# Fitting an antibody to a DUF5615 protein

The surface this antibody covers on a bacterial DUF5615 domain-containing protein centres on a helix that mixes charged and aromatic side chains. Beside it lie a loop, part of a second helix and a patch of strand residues.

Target sequence: MKPRFLLDENVSLNVQTQLKRLGNEIVVLAVGDPDAPSKGTQDPEILLWLEANDFILVTENRRTMPDHLTRHYEEGHFVPGILWIRPRTSLGRIVETLFQLWLSSEHEQFLHRNEFIP

Starting antibody Fv: VH: EVQLVQSGAEVKKPGASVKVSCKASGYNLNLFSKHWVRQAPGQGLEWIGGIIPFFGNTYYRRKFQGRVTMTADTSTSTVYMELSSLRSEDTAVYYCARVKRGKFLNKDNGDYWGQGTLVTVSS VL: DVQVTQSPSSLSASVGDRVTITCRSSQSHKSDYGKDLLSWYLHKPGKAPQLLIYDASTRESGVPDRFSGSGSGTDFTLTISSLQPEDFATYYCLQREGNFLTFGQGTKVEIK

Predicted structure:
């Protein structure tokens, strides 16, 4: 199964648009999409959604999400994976990195993984 | 099985600093927080602070803010606590711990404590 | 800072006695998922603290069934139904607020 991505609320929607142009079959949702968590959804609820729906999170949220992720795991939960966008990473580098990961990886290879991108 | 092994006892003079290490062996997720707890003679257990090794995020009891620094080396599965501007009241046994929050999915579901490190502050 | 107060500070008891220790926090704290993250520890000199109860009422594996925890919100209780010789120790509750921990001041259980 190929990777399925959820873009966190503050990730540019142009990332979603550009990924879909590179591969129409790429499953990429953004927070606020009809089939995704609504905008303003809190970190614990996002984490539960990822677990229930089997999505890899792409996020810039290094302020609050790390604490919630640790607590999520410490209470017996997990996530399929999280990709942490480094500060000042250009849109083009984000898109290229996600596309290369999608091409080279299977969804299941991200289980319990936390990786900084690019 | 997880084990937490701490560095040996230390004797320090007032005003100095001490750095205590805590190495985890066995299965250990770097997302699990590690905590430092001390017990001074005749006193109860006192939480100093904690660290999430993967992110390096730290949380300090207000009393220790400005005097304590916690760091992690994920490549060696080791966390460190450094306490500066030592006073006689800082004489205590210092423990590192992974403190249980709830049941974790049938694996590594333990509360783990290091053996303790005696730090003595005397002139 | 959350304050956590245990009662009593000490007590004397005989083998076979029922012992009750209370823990009261200044604020109610639930985990992100609605749990009371309150634990009870046994501590003897020269040894690391030993977990007895977590999530307010769940007994840790290997802990005898004479130990039980109850309560919710701000008020919690550890009960030892029939005190044994190995139970003479100092007991601590531990309240968790997010990534912050607060110990009660301890309850010393001494032989009468």

The prefixes H: and L: mark heavy- and light-chain residues, numbered sequentially along each chain, and residues without a prefix belong to the target. Each candidate is made from the parent sequence, the best design so far, and compared with it. All structures and binding outcomes here are predictions, with no affinity measurements behind them.

Candidate 1. H:Phe104Tyr/L:Gly98Gln changes a ring that rests on Tyr73 and a glycine that only grazes Arg71. In this binder, the pair is predicted to leave binding about the same, so the parent stays. The glutamine lies against Arg71 and H:Arg101 gains contact with Glu75, but the tyrosine leaves Tyr73 and just brushes Gly76. The gains and losses may cancel.

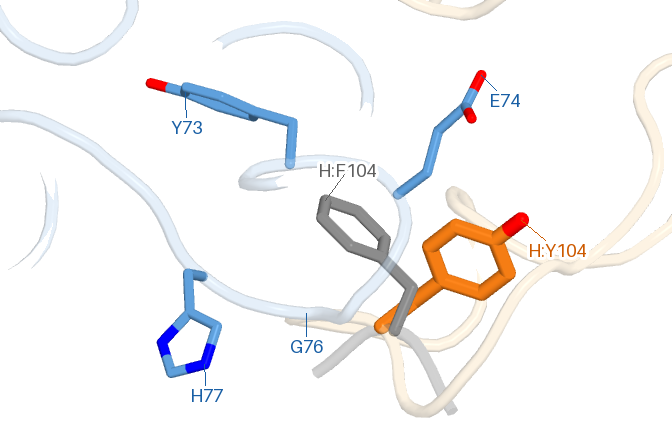
H:Phe104Tyr with Tyr73 and Gly76, showing the old side chain in gray, the new one in orange and target residues in blue. Only one of the repeated predictions is pictured each time, with dashes for its possible hydrogen bonds; the discussion ignores those that don't recur across predictions.

Candidate 2. L:Asp32Tyr replaces a CDR-L1 aspartate that touches Pro44, hydrogen-bonds to His68 and forms a salt bridge with Arg71. The predicted binding verdict is strongly unfavorable, and the substitution is dropped. No reliable bound structure emerges. A bulky, neutral ring probably makes a poor substitute for a small carboxylate paired with arginine.

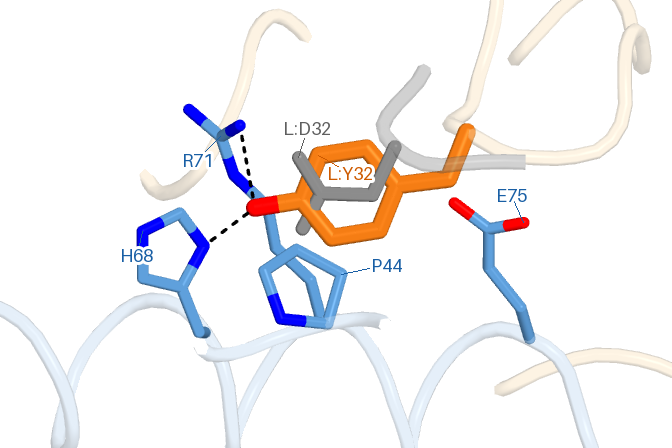
L:Asp32Tyr with target residues Pro44, His68 and Arg71.

Candidate 3. L:Lys35Asn/L:Leu37Lys alters two CDR-L1 residues that each make only glancing contact with Glu75. Versus the parent sequence, this variant is predicted to be a far weaker binder and is set aside. Its placement on the target is uncertain, and such slight original contacts do not explain the loss. One possibility is that these residues help shape the loop.

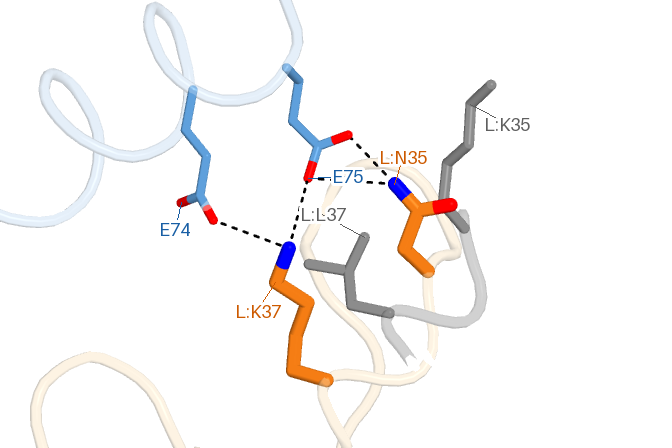
L:Lys35Asn/L:Leu37Lys with target residues Glu74 and Glu75.

Candidate 4. H:Phe104Met/L:Tyr33Trp swaps the ring on Tyr73, along with a tyrosine that nestles among Pro44, Leu48, His72, Glu75 and His77 and hydrogen-bonds to His72. The modelled grip on the target loosens sharply, and the parent stands. There is no dependable complex to inspect. Tryptophan is larger and lacks the hydroxyl, so it may fit this niche badly, though the methionine could share the blame.

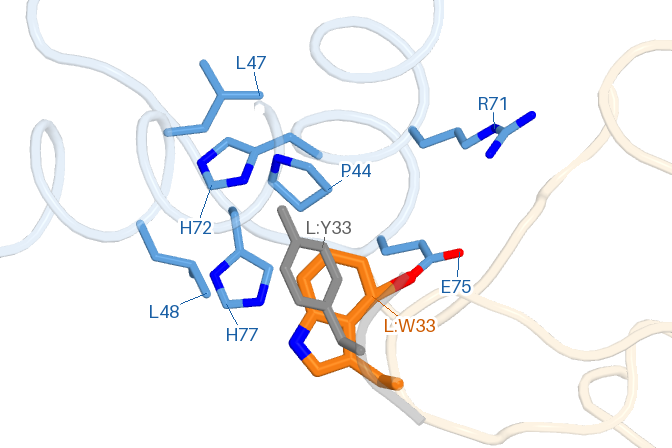
L:Tyr33Trp with target residues Pro44, Leu48, His72 and His77.

Candidate 5. H:Phe55His/L:Asp32Asn changes a CDR-H2 ring lying against Pro66, Leu69 and Trp84, plus the aspartate paired with Arg71. The computed verdict is highly detrimental, and neither substitution is kept. The new contacts cannot be assigned with confidence. Histidine brings polarity to a hydrophobic patch and asparagine removes the charge needed for a salt bridge, so either could be responsible.

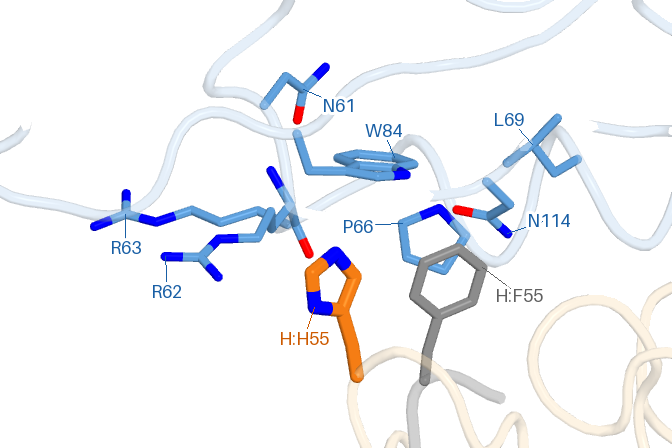
H:Phe55His with target residues Pro66, Leu69 and Trp84.

Candidate 6. H:Leu31Trp/L:Tyr33Ser replaces a leucine that touches Leu69 and Tyr73 and bonds to Thr70 through its backbone, together with the tyrosine beside His72. The pair is expected to leave the antibody binding far less tightly and is discarded. No trustworthy pose results. Tryptophan may crowd the helix, while serine would leave most of the tyrosine's niche empty.

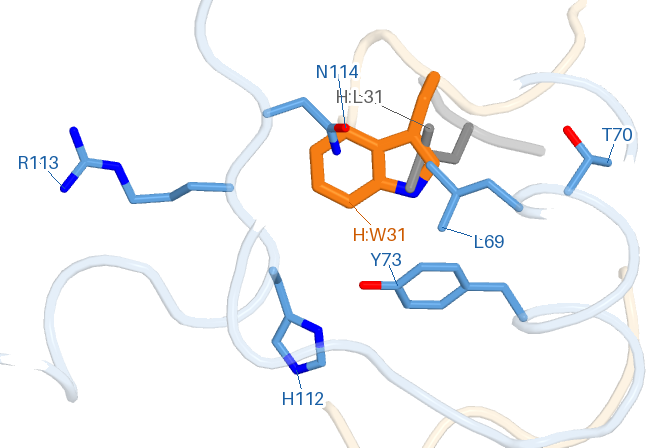
H:Leu31Trp with target residues Leu69, Thr70 and Tyr73.

Candidate 7. H:Ser33Arg/L:Asp32Tyr changes a serine that hydrogen-bonds to Glu74 through both backbone and side chain, and again removes the aspartate facing Arg71. In this binder, the combination greatly reduces predicted binding, so the parent remains. The bound arrangement is unresolved. Since L:Asp32Tyr is very damaging alone, this says little about the arginine, except that it offers no rescue.

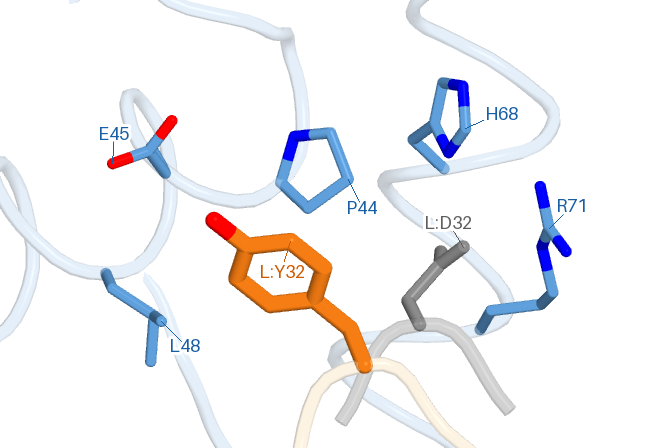
L:Asp32Tyr with target residues Pro44, Glu45, His68 and Arg71.

Candidate 8. L:Arg96Phe/L:Asn99Met replaces two CDR-L3 residues, an arginine salt-bridged to Glu74 and an asparagine that scarcely reaches Asp67 and Arg71. Looking at this pair, the predicted verdict is strongly favorable, and it becomes the parent sequence. Methionine lies across Asp67, Thr70 and Arg71, while the phenylalanine has no consistent target contact. Glu75 gains contact with H:Arg101 and loses it with L:Tyr33. The flexible methionine plausibly covers the helix better, though removing a positive charge near Arg71 might also help, and the two effects cannot be separated.

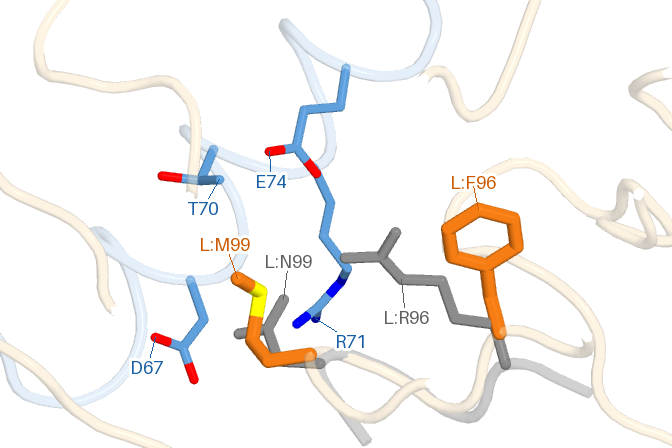
L:Arg96Phe/L:Asn99Met with target residues Asp67, Thr70, Arg71 and Glu74.

Candidate 9. H:Leu29Glu/L:Asp32Tyr changes a leucine that leans on Tyr73 in the new parent, and the aspartate contacting Pro44 and Arg71. Against that parent, the variant is modelled as much the weaker binder and is dropped. The glutamate makes no lasting contact. The tyrosine reaches Pro44, Glu45 and Leu48 and hydrogen-bonds to Glu45, but the salt bridge is gone and H:Tyr59 loses Asp67. The added contacts apparently cannot repay these losses.

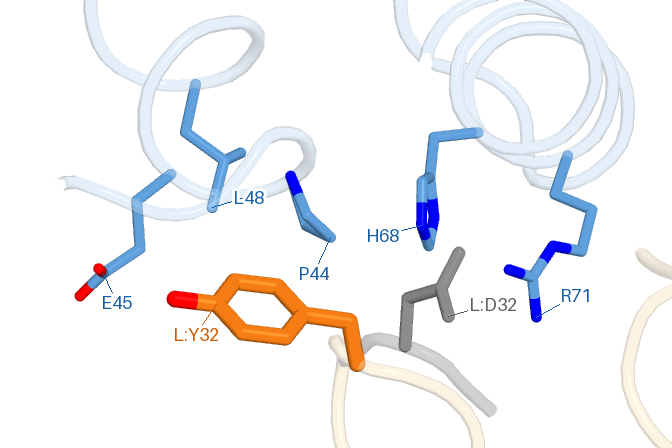
L:Asp32Tyr with target residues Pro44, Glu45, Leu48 and Arg71.

Candidate 10. L:Leu37Met/L:Met99Leu exchanges a leucine resting on Glu75 and the methionine spanning Asp67, Thr70 and Arg71. The predicted grip loosens, and the parent is retained. L:Met37 still touches Glu75, but L:Leu99 misses Thr70, and a backbone hydrogen bond between H:Gly102 and Glu74 disappears. Branched leucine may lack methionine's reach, although neither substitution is tested alone.

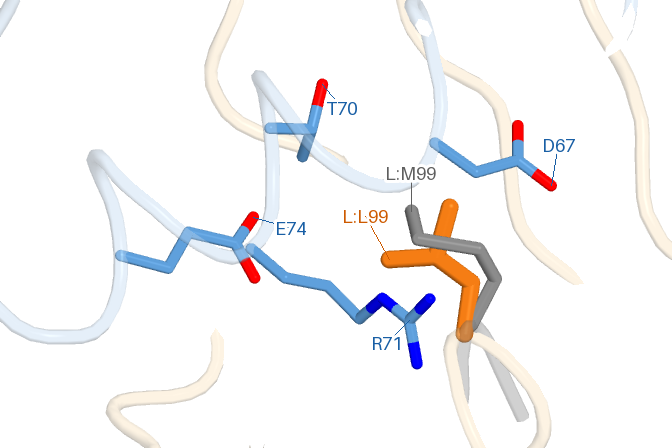
L:Met99Leu with target residues Asp67, Thr70 and Arg71.

Candidate 11. H:Leu31Ile reshapes a side chain that now touches Leu69, Tyr73 and Asn114, at the position whose backbone bonds to Thr70. The computed verdict is beneficial, and the substitution joins the parent sequence. Isoleucine keeps the Thr70 bond and the Tyr73 contact, and nearby H:Leu29 gains His112. Its own contacts are fewer in this model and do not explain the gain. Branching closer to the backbone may settle CDR-H1 more favorably.

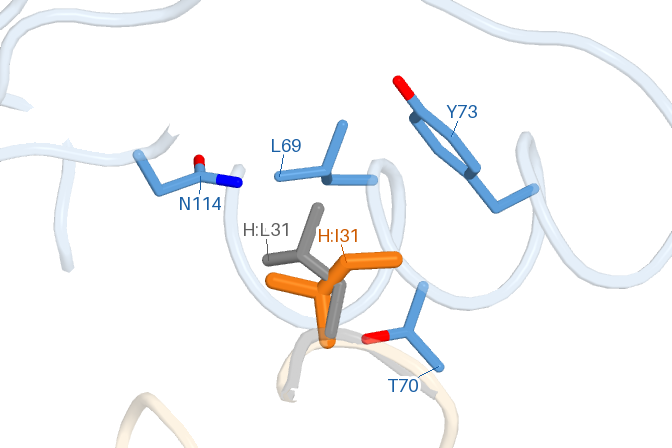
H:Leu31Ile with target residues Leu69, Thr70, Tyr73 and Asn114.

Candidate 12. H:Phe32Ile/L:Ser31Tyr replaces a ring set against Tyr73 and Glu74 and a serine hydrogen-bonded to Glu75. The pair is expected to leave the antibody binding less tightly, and it is not kept. Isoleucine holds on to Glu74 alone, the tyrosine finds no stable partner, and H:Leu29 loses His112. L:Asp32 also sits close to the like-charged Glu75. Lost aromatic contact, the missing hydrogen bond and repulsion could all contribute.

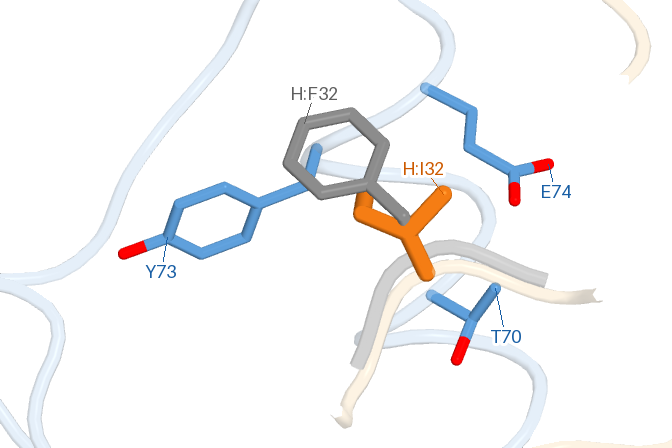
H:Phe32Ile with target residues Thr70, Tyr73 and Glu74.

Candidate 13. H:Phe104Tyr/L:Asp32Glu adds a hydroxyl to a ring now touching Glu74 and Gly76, and lengthens the acid that meets Pro44 and Arg71. In this binder, the pair reduces predicted binding, so the parent stays. Glutamate keeps both contacts and bonds to His68, while the tyrosine loses Gly76. Elsewhere, H:Tyr59 parts from Asp67 and H:Arg101 loses its backbone bond to Glu74. H:Phe104Tyr belongs to a neutral pair in candidate 1, which hints, without proving it, that the longer acid disturbs the fit.

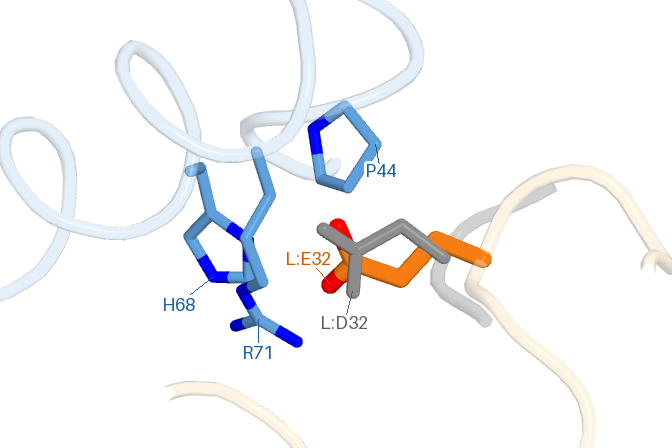
L:Asp32Glu with target residues Pro44, His68 and Arg71.

Candidate 14. H:Phe32Tyr/H:Lys103Ser changes the ring on Tyr73 and Glu74 and a CDR-H3 lysine that merely skims Glu75 and Gly76. The modelled grip tightens, and both substitutions enter the parent sequence. Tyrosine preserves the ring's contacts. Backbone-to-backbone hydrogen bonds form between H:Ser103 and Glu75 and between H:Leu105 and Gly76, and H:Phe104 gains Glu51 and His77. The smaller serine may let CDR-H3 lie closer to the target, though the tyrosine could contribute too.

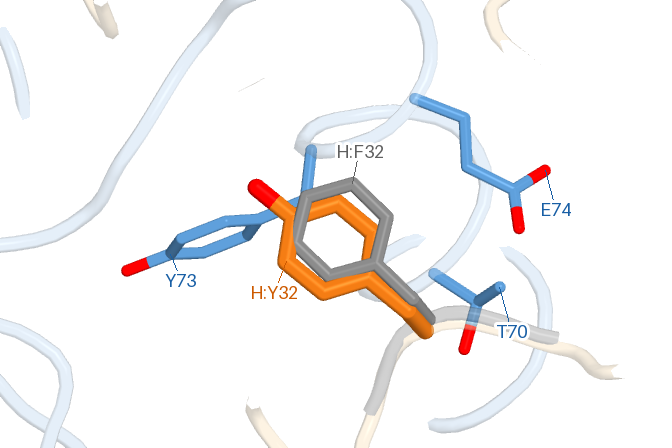
H:Phe32Tyr with target residues Thr70, Tyr73 and Glu74.

Candidate 15. H:Tyr59Phe removes the hydroxyl from a tyrosine that both touches and hydrogen-bonds to Asp67. Versus the parent sequence, the variant is predicted to be about as good a binder, and the parent is kept. The ring still rests on Asp67, which H:Ile52 now contacts as well. The hydrogen bond seems to add little, or the extra contact makes up for it.

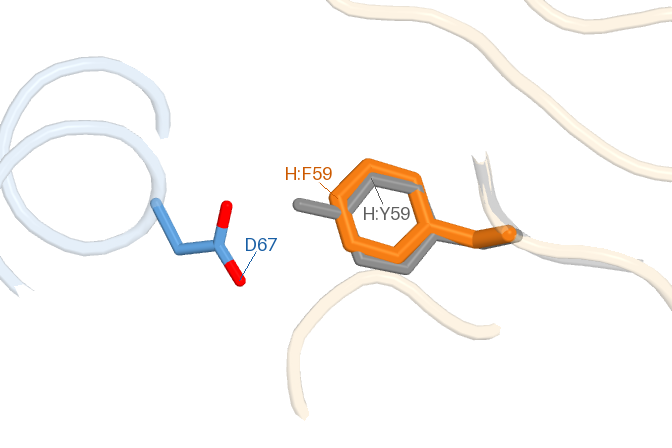
H:Tyr59Phe with target residue Asp67.

The best design is candidate 14, which carries H:Leu31Ile/H:Phe32Tyr/H:Lys103Ser/L:Arg96Phe/L:Asn99Met. It is predicted to bind far better than the start, and its interface is modelled with confidence.

Final sequence: VH: EVQLVQSGAEVKKPGASVKVSCKASGYNLNIYSKHWVRQAPGQGLEWIGGIIPFFGNTYYRRKFQGRVTMTADTSTSTVYMELSSLRSEDTAVYYCARVKRGSFLNKDNGDYWGQGTLVTVSS VL: DVQVTQSPSSLSASVGDRVTITCRSSQSHKSDYGKDLLSWYLHKPGKAPQLLIYDASTRESGVPDRFSGSGSGTDFTLTISSLQPEDFATYYCLQFEGMFLTFGQGTKVEIK

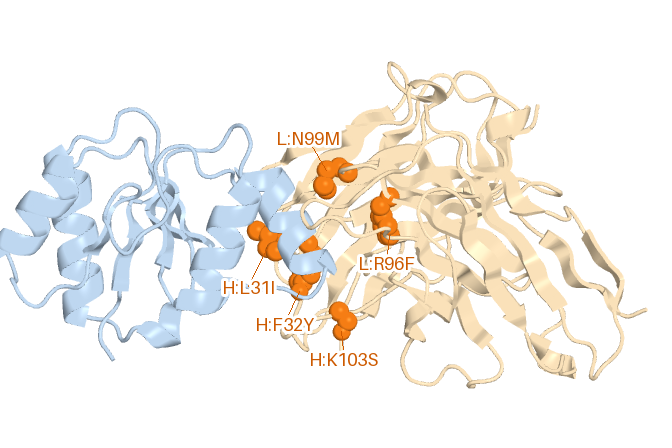
The final complex, with the target in pale blue, the binder in pale orange and side chains that differ from the start as orange spheres.

So what does this target want? In the light chain, the predictions favor a short acid at L:32 facing Arg71 and a tyrosine at L:33 among Pro44, Leu48 and His72. They also favor methionine at L:99 across Asp67, Thr70 and Arg71, in company with phenylalanine at L:96. Serines at L:31 and H:33 supply hydrogen bonds to Glu75 and Glu74, respectively.

In the heavy chain, they favor isoleucine at H:31, an aromatic ring at H:32 against Tyr73 and Glu74, and a CDR-H3 with serine at H:103 that runs backbone to backbone along Glu74, Glu75 and Gly76. H:Arg101 provides a salt bridge to Glu74, while H:Phe54 and H:Phe55 cover the hydrophobic patch around Trp84. Either tyrosine or phenylalanine serves at H:59.

The clearest thing to avoid is tyrosine at L:32. On the less certain evidence of paired substitutions, the predictions also discourage neutralizing or lengthening that acid, resizing L:Tyr33, changing L:Lys35 and L:Leu37 together, making H:Phe55 polar, and putting a large ring at H:31 or L:31.